A tryptophan on a β-strand marks this site on pyroglutamyl-peptidase I, with loops and the tail of the chain lying around it. The binder is a 63-residue miniprotein that presents a small sheet to this surface. Every structure and every effect on binding described here comes from prediction, with no laboratory measurement behind it.

Target sequence: MRELNVVISGFDHYDGVDVNPAIEVPKAIAEQGLGPASSPDDPLDQVEVTIHVVSIPVSFAKAWPTLKETIEATRPDIVIATGLKHSARGVMLERCATNLMDTAKPDADNVTPRREPIDPDGPAAYWTRLPLRSILNDFADDSIPATLSSDAGTFVCNSLFYNLLNWTATQERVLGGFVSFPLVGPAHSSQNGLPLEQQIAAGRDVVREAVRYYLKPSSSDILIA

Starting binder: VRSSFDYRFIDAFEVEFEGKLYFVLQFKTPDGNLYEVFDENGNHVVSVYSDDSPDDVLEKILR

Predicted starting complex, target first:
Amino acid sequence: MRELNVVISGFDHYDGVDVNPAIEVPKAIAEQGLGPASSPDDPLDQVEVTIHVVSIPVSFAKAWPTLKETIEATRPDIVIATGLKHSARGVMLERCATNLMDTAKPDADNVTPRREPIDPDGPAAYWTRLPLRSILNDFADDSIPATLSSDAGTFVCNSLFYNLLNWTATQERVLGGFVSFPLVGPAHSSQNGLPLEQQIAAGRDVVREAVRYYLKPSSSDILIA
Amino acid sequence: VRSSFDYRFIDAFEVEFEGKLYFVLQFKTPDGNLYEVFDENGNHVVSVYSDDSPDDVLEKILR
């Protein structure tokens, strides 16, 4: 039986948010598992997946080192960072991380970088390593409201995502990406939000497709514009 | 990356060149258009500043 390690991170808290999907979704996936294979030839039947959940401080200085500590301890094949995006109306798959810190809002260390690079020598952006097309297809099949995003912001979420992809680029075979969750709330409300159960299903779909792609890469399902 | 971080996202698109798929992020910067090019696995290939069209830039780089 082949074994895979998956790290899923979420941020530890958000001001004014009672139910934080960025940590509750990873916890639920680790507790509930990935569910049964979808078909007889599903690669998921050929692997044992271990889920490692990491709570990340909202800190430019500490976010990446905290995630990297777990990465080094578990040596994962797949790393999926998550965060809350207050403006999202559905699950957002982030296509890229940009090389920029620019915020008037202080982080947990009371730091407010203005128009500063994350890596002065790095590219302006990194493209996700997740198989976005197949993930979106699963979301559609499961009736999960979702879109692609090219704007992970310029706060700690984007900084973590950029550092993750920068690190992933030095690795031979590791997938990395970022999922932005909306607020938890009732379906079809005028408020932004999705029921937590639906967000857990989305997170599970992301992990399942990342594992399938890791085991059997397909050019038709990897990245989309 | 420049000291003036005034990147404006323009477009994200896929390009097929010689049977291989590439992904491109296009930004407008004070120094012109910036193209960040990635292969189909998401590996960064090259960063290019150019005012040429995206197709012309990619042909010159990926040739």

The binder's Ala12, Phe23, Leu25 and Phe38 start out gathered around that tryptophan, the target's Trp127. Throughout, mutated residues belong to the binder and the residues they touch to the target. Each trial is made on the working design, the best so far.

The first trial changes Phe5 to Leu, Ala12 to Phe and Glu14 to Trp. Phe5 rests on Leu100 and Pro117, Ala12 on Trp127, and Glu14 on Ile224. The variant is predicted to reduce affinity and is dropped. It has no reliable placement on the target, though the added bulk may crowd the sheet's face.

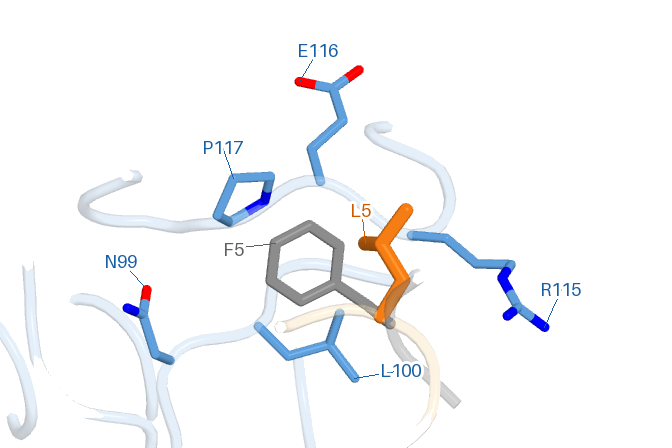
Phe5 to Leu near the target's Leu100 and Pro117, with the old side chain gray, the new one orange and target residues blue. Throughout, dashed lines are the polar contacts of just the one model drawn; the text counts only contacts that most of the models share.

Next come Ser3 to Met, Leu21 to Lys and Phe38 to Lys. Ser3 grazes Arg115 and Leu21 grazes Ser219, while Phe38 lies against Tyr126 and Trp127. This form is modelled to grip far less tightly, with no dependable pose. A charged lysine plausibly suits that aromatic patch poorly.

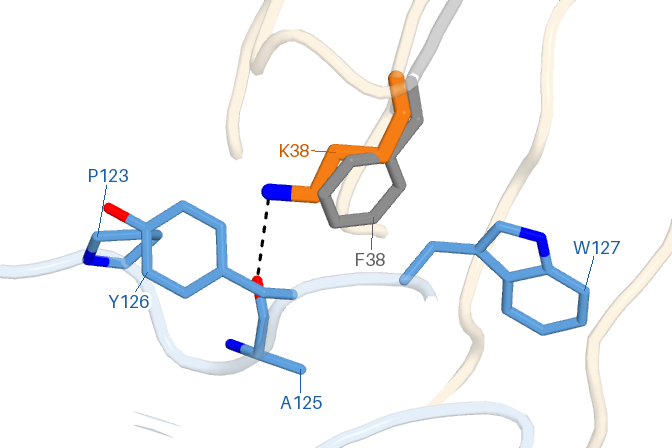
Phe38 to Lys beside the target's Tyr126 and Trp127.

The third trial combines Phe9 to Ala, Ala12 to Gln, Leu25 to Phe and Leu34 to Ala. The old residues meet, respectively, Ser150; Trp127; Cys96, Ala125 and Trp127; and, faintly, Ala124. The prediction is a large loss of affinity. The binding geometry is uncertain, but a ring may not fit where Leu25 sits.

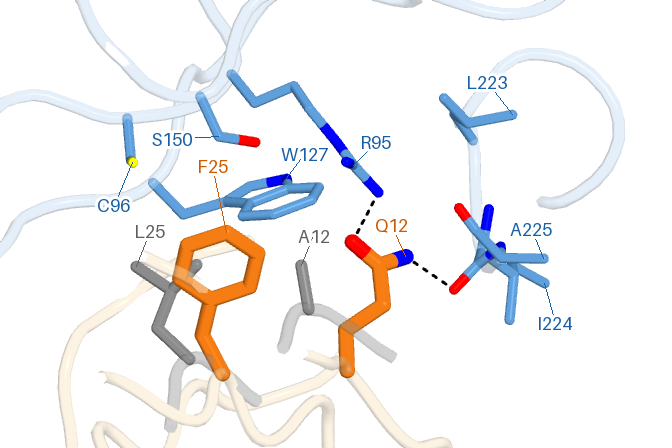
Leu25 to Phe and Ala12 to Gln near the target's Arg95, Cys96 and Trp127.

Then we try Phe5 to Tyr, Glu36 to Lys, Asn41 to Ile and His44 to Pro. Phe5 covers Leu100 and Pro117, Glu36 and His44 flank Pro123, Glu36 hydrogen-bonds to the Ala124 backbone, and Asn41's backbone bonds to Arg129. Computed affinity falls, and no clear pose emerges. Lysine cannot accept a hydrogen bond as glutamate can, which may contribute.

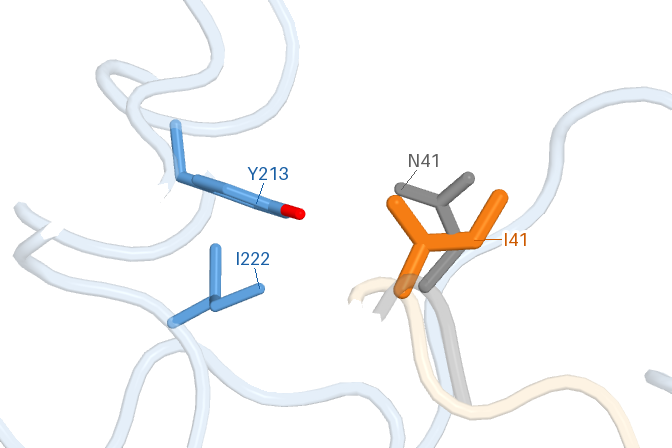
Asn41 to Ile, overlaid on the working design's pose, near the target's Tyr213 and Ile222.

The fifth trial makes Glu14 to Asp, Phe23 to Asn, Val24 to Gly and Phe38 to Leu. Glu14 touches Ile224 and the others touch Trp127, Val24 only lightly, with Phe23 also reaching Ile222 and Phe38 Tyr126. The predicted grip is much looser, and the placement doubtful. Removing both rings probably strips the tryptophan of its cover.

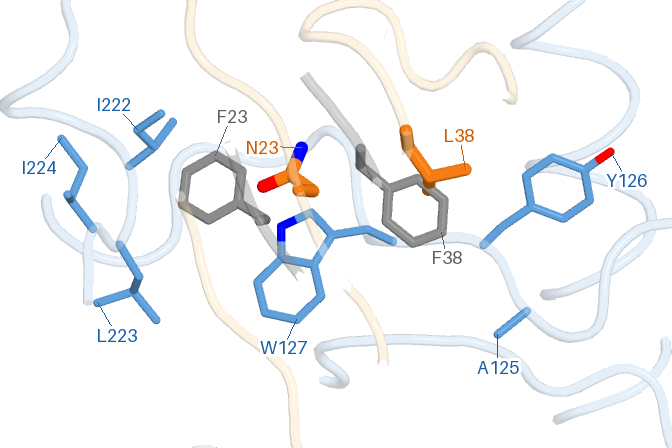
Phe38 to Leu and Phe23 to Asn around the target's Tyr126, Trp127 and Ile222.

Phe13 to Ile, Glu14 to Arg, Phe27 to Val and Glu40 to Ile follow. Phe13 has no lasting partner, Glu14 meets Ile224, Phe27 lies on Thr98 and Ala125, and Glu40 brushes Tyr213, Ser219 and Ile222. The set is predicted to be affinity-reducing. No trustworthy pose results, though valine may be too short to replace Phe27.

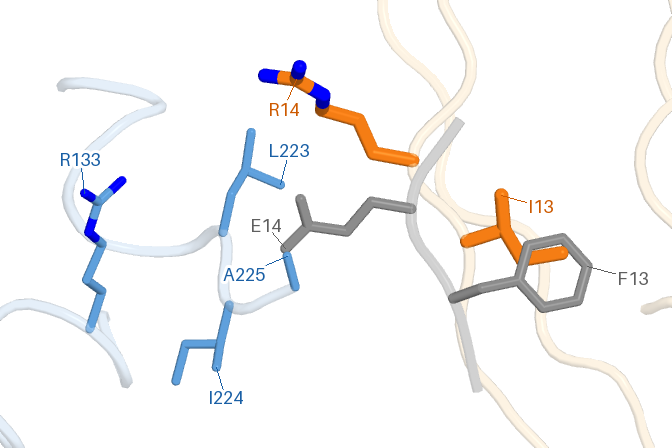
Glu14 to Arg and Phe13 to Ile near the target's Arg133 and Ile224.

The seventh trial takes Glu14 to Met, Phe23 to Tyr, Phe27 to Tyr and Glu40 to Leu, disturbing contacts with Ile224, Trp127, Ile222, Thr98 and Ala125. The variant is expected to lower affinity sharply and finds no settled position. Burying new hydroxyls could be costly, as could losing both carboxylates.

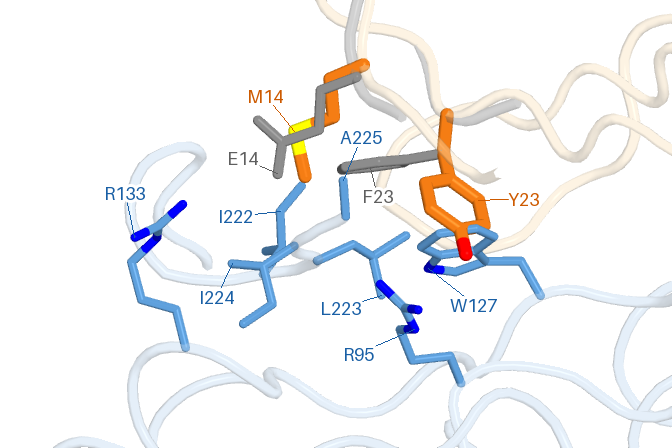
Phe23 to Tyr and Glu14 to Met, overlaid on the working design's pose, near the target's Trp127 and Ile224.

Now we pair Leu25 to Glu with Leu34 to Ala. Leu25 nestles among Cys96, Ala125 and Trp127, whereas Leu34 only skims Ala124. This form is computed to hold far less tightly, without a credible pose. Placing a charge in a nonpolar hollow is the likelier cause.

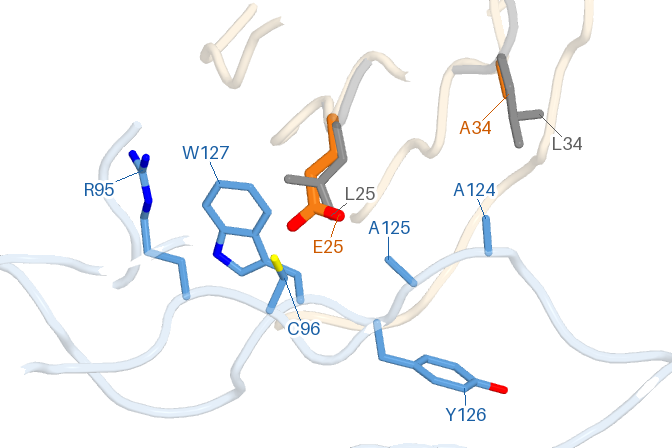
Leu25 to Glu and Leu34 to Ala, overlaid on the working design's pose, by the target's Cys96, Ala124 and Trp127.

The ninth trial changes Phe5 to Met and Glu36 to Met, replacing the ring on Leu100 and Pro117 and the hydrogen bond to Ala124. The prediction is weaker binding, so the starting sequence remains the working design. The pose is unresolved, but methionine offers neither a flat face nor a good acceptor.

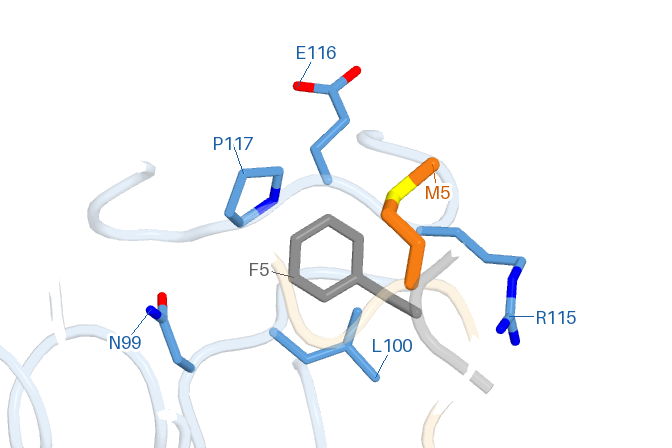
Phe5 to Met near the target's Leu100 and Pro117.

Next are Ser3 to Leu, Ala12 to Glu and Phe13 to His. Ser3 is marginally in touch with Arg115, Ala12 sits on Trp127, and Phe13 makes no regular contact. Predicted affinity rises greatly, and this becomes the working design. Leu3 settles on Asn99 and Ala124. Glu12 keeps Trp127, forms a salt bridge with Arg95 and hydrogen-bonds to Ser150, while His13 stays unengaged. Pairing the arginine at the rim of a hydrophobic patch is an attractive explanation, but Leu3 may share the credit.

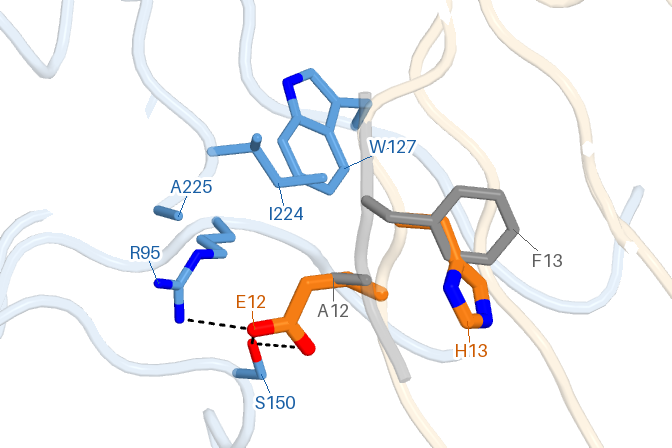
Ala12 to Glu and Phe13 to His near the target's Arg95, Trp127 and Ser150.

The eleventh trial makes Phe5 to Tyr and Asn41 to Arg. Phe5 now leans only on Pro117, and Asn41 bonds through its backbone to Arg129. This form is predicted to grip more tightly, and both mutations carry forward. Tyr5 spans Leu100 and Pro117, hydrogen-bonds to the Pro120 backbone, and uses its own backbone to engage Arg115. Arg41 keeps the Arg129 bond and reaches Pro217, and the binder's Tyr7 gains a bond to the Ala124 backbone. A ring with a polar tip seems to suit this loop. Tyr5 also appears in the fourth trial, where its companions or the different background may explain the loss.

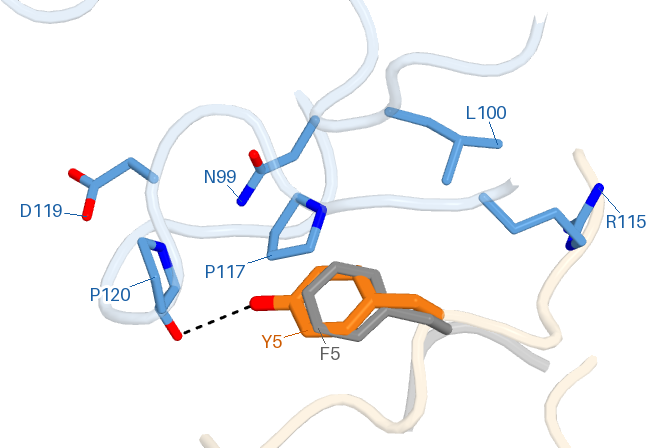
Phe5 to Tyr among the target's Leu100, Arg115, Pro117 and Pro120.

Then come Leu21 to Val and Phe27 to Ile. Leu21 contacts Ile222, and Phe27 covers Ala124 and Ala125. The pair is modelled as strongly affinity-reducing and is set aside. Val21 shifts to Leu223, and Ile27 retains only Ala124. The binder's Tyr7 picks up Leu100 but loses its bonds to the Asn99 and Ala124 backbones, and Tyr5 lets go of Arg115. The broad ring of Phe27 may help hold that binder loop in register.

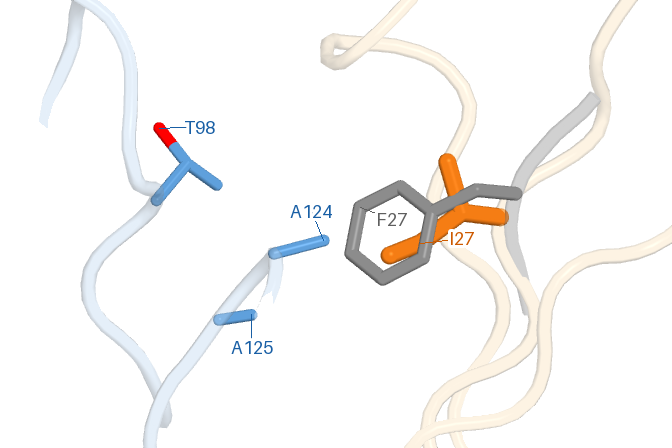
Phe27 to Ile beside the target's Thr98, Ala124 and Ala125.

The thirteenth trial combines Glu14 to Gln, Leu25 to Ala, Phe27 to Leu and Glu40 to Tyr. Glu14 lies along Leu223 and Ile224 and bonds to the backbone of Ile224 and Ala225. Leu25 meets Cys96 and Trp127, Phe27 covers Ala124 and Ala125, and Glu40 bonds to Ser219. Computed affinity drops steeply, so the working design stands. Gln14 keeps only Leu223, Ala25 and Tyr40 lose their hold, and Leu27 scarcely reaches the alanines. New contacts from the binder's Phe9 and Phe38 apparently cannot offset the thinner packing and lost hydrogen bonds.

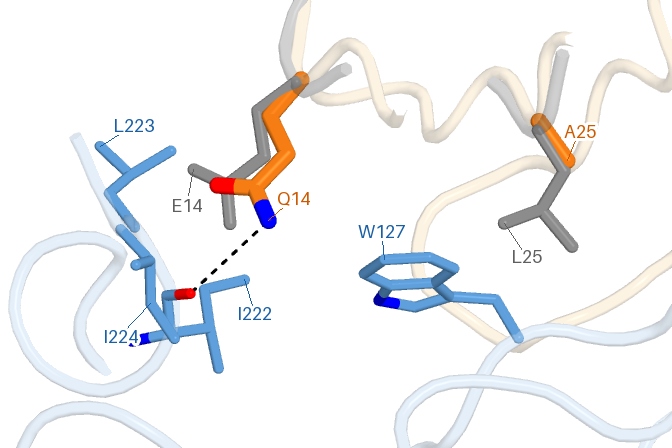
Glu14 to Gln and Leu25 to Ala, with the working design overlaid on the variant's pose, near the target's Trp127, Leu223 and Ile224.

Phe9 to Leu, Lys20 to Arg, Leu21 to Ile and Tyr35 to Phe are next. Phe9 touches Ser150 and Leu21 touches Ile222, while the other two have no steady partner. The modelled grip tightens, and all four join the working design. Leu9 keeps Ser150, but Ile21 leaves Ile222, the binder's Glu12 slips off Trp127, and its Tyr5 loses the Arg115 bond. The contacts do not explain this gain.

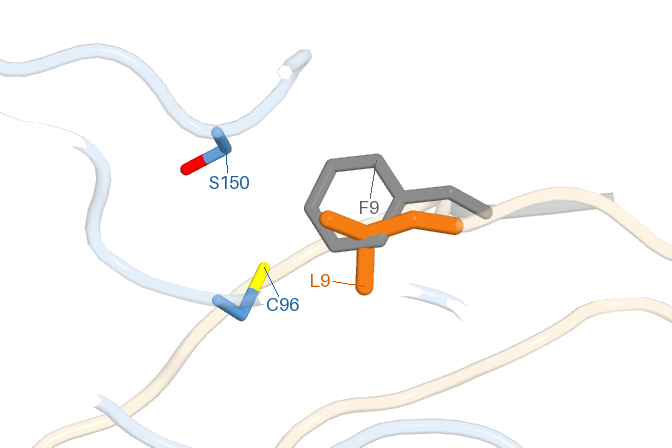
Phe9 to Leu near the target's Cys96 and Ser150.

The fifteenth trial changes Pro54 to Ala and Glu59 to Arg, both in the binder's helix and clear of the target. The prediction is roughly affinity-neutral, and neither is kept. The new side chains make no stable contact either, which probably accounts for the indifference.

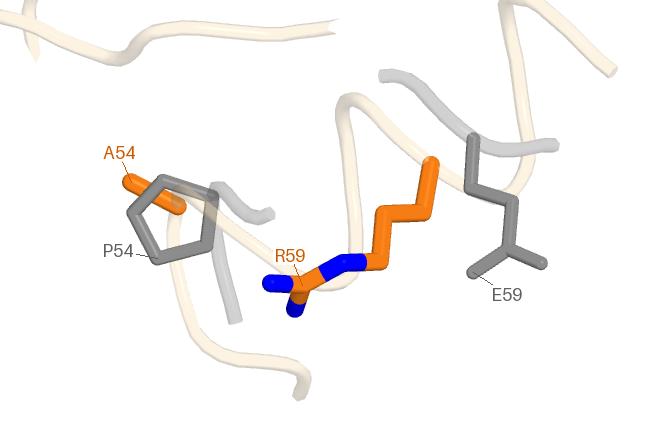
Pro54 to Ala and Glu59 to Arg, with no target residue close enough to draw.

We then try Phe23 to Leu, Leu34 to Val, Gly42 to Asp and Asn43 to Glu. Phe23 bridges Trp127, Ile222 and Ile224, Leu34 grazes Ala124, Gly42 skirts Trp127 to Arg129, and Asn43 hydrogen-bonds to Arg129. The variant is predicted to cut affinity heavily and is discarded. With no convincing pose, we can only suspect the lost ring or crowding where glycine leaves room.

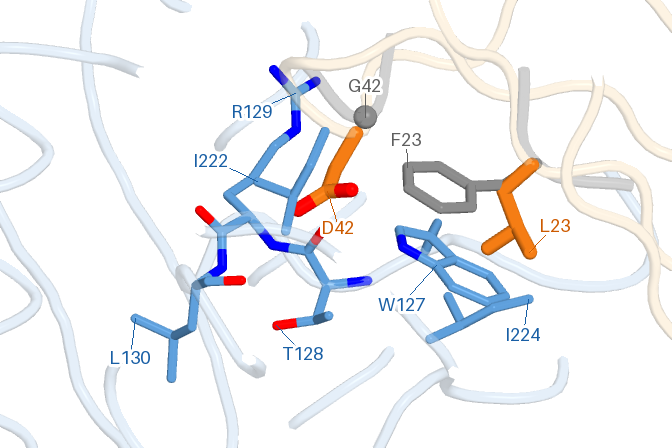
Phe23 to Leu and Gly42 to Asp, overlaid on the working design's pose, near the target's Trp127, Arg129 and Ile222.

The best design overall is that of the fourteenth trial, predicted to bind far better than the start and with a confidently modelled interface. It retains the mutations of the tenth and eleventh trials.

Final binder: VRLSYDYRLIDEHEVEFEGRIYFVLQFKTPDGNLFEVFDERGNHVVSVYSDDSPDDVLEKILR

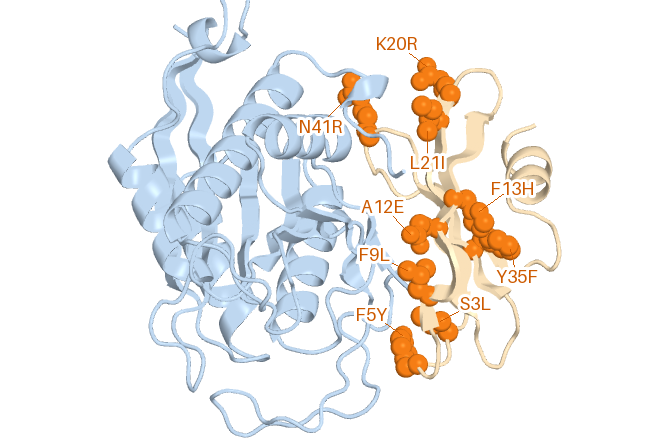
The whole final complex, with the target pale blue, the binder pale orange and side chains that differ from the start as orange spheres.

The predictions favor a hydrophobic centre, with the binder's Phe23, Leu25 and Phe38 around the target's Trp127 and its Phe27 over Ala124 and Ala125. At the rim they favor specific partners: Glu12 for the target's Arg95 and Ser150, Tyr5 for its Pro117 and Pro120, Leu3 on its Ala124, and Asp6 paired with its Arg115. The binder's Tyr7 and Glu36 bond to exposed target backbone, Glu14 and Glu40 meet the target's tail, and Asn43 and the Arg41 backbone hold the target's Arg129.

They disfavor shrinking, charging or hydroxylating the central side chains, a ring in place of the binder's Leu25, and replacement of its Glu14, Glu36 or Glu40. Because the mutations always come in groups, these are preferences inferred from combinations, and no single substitution is tested alone.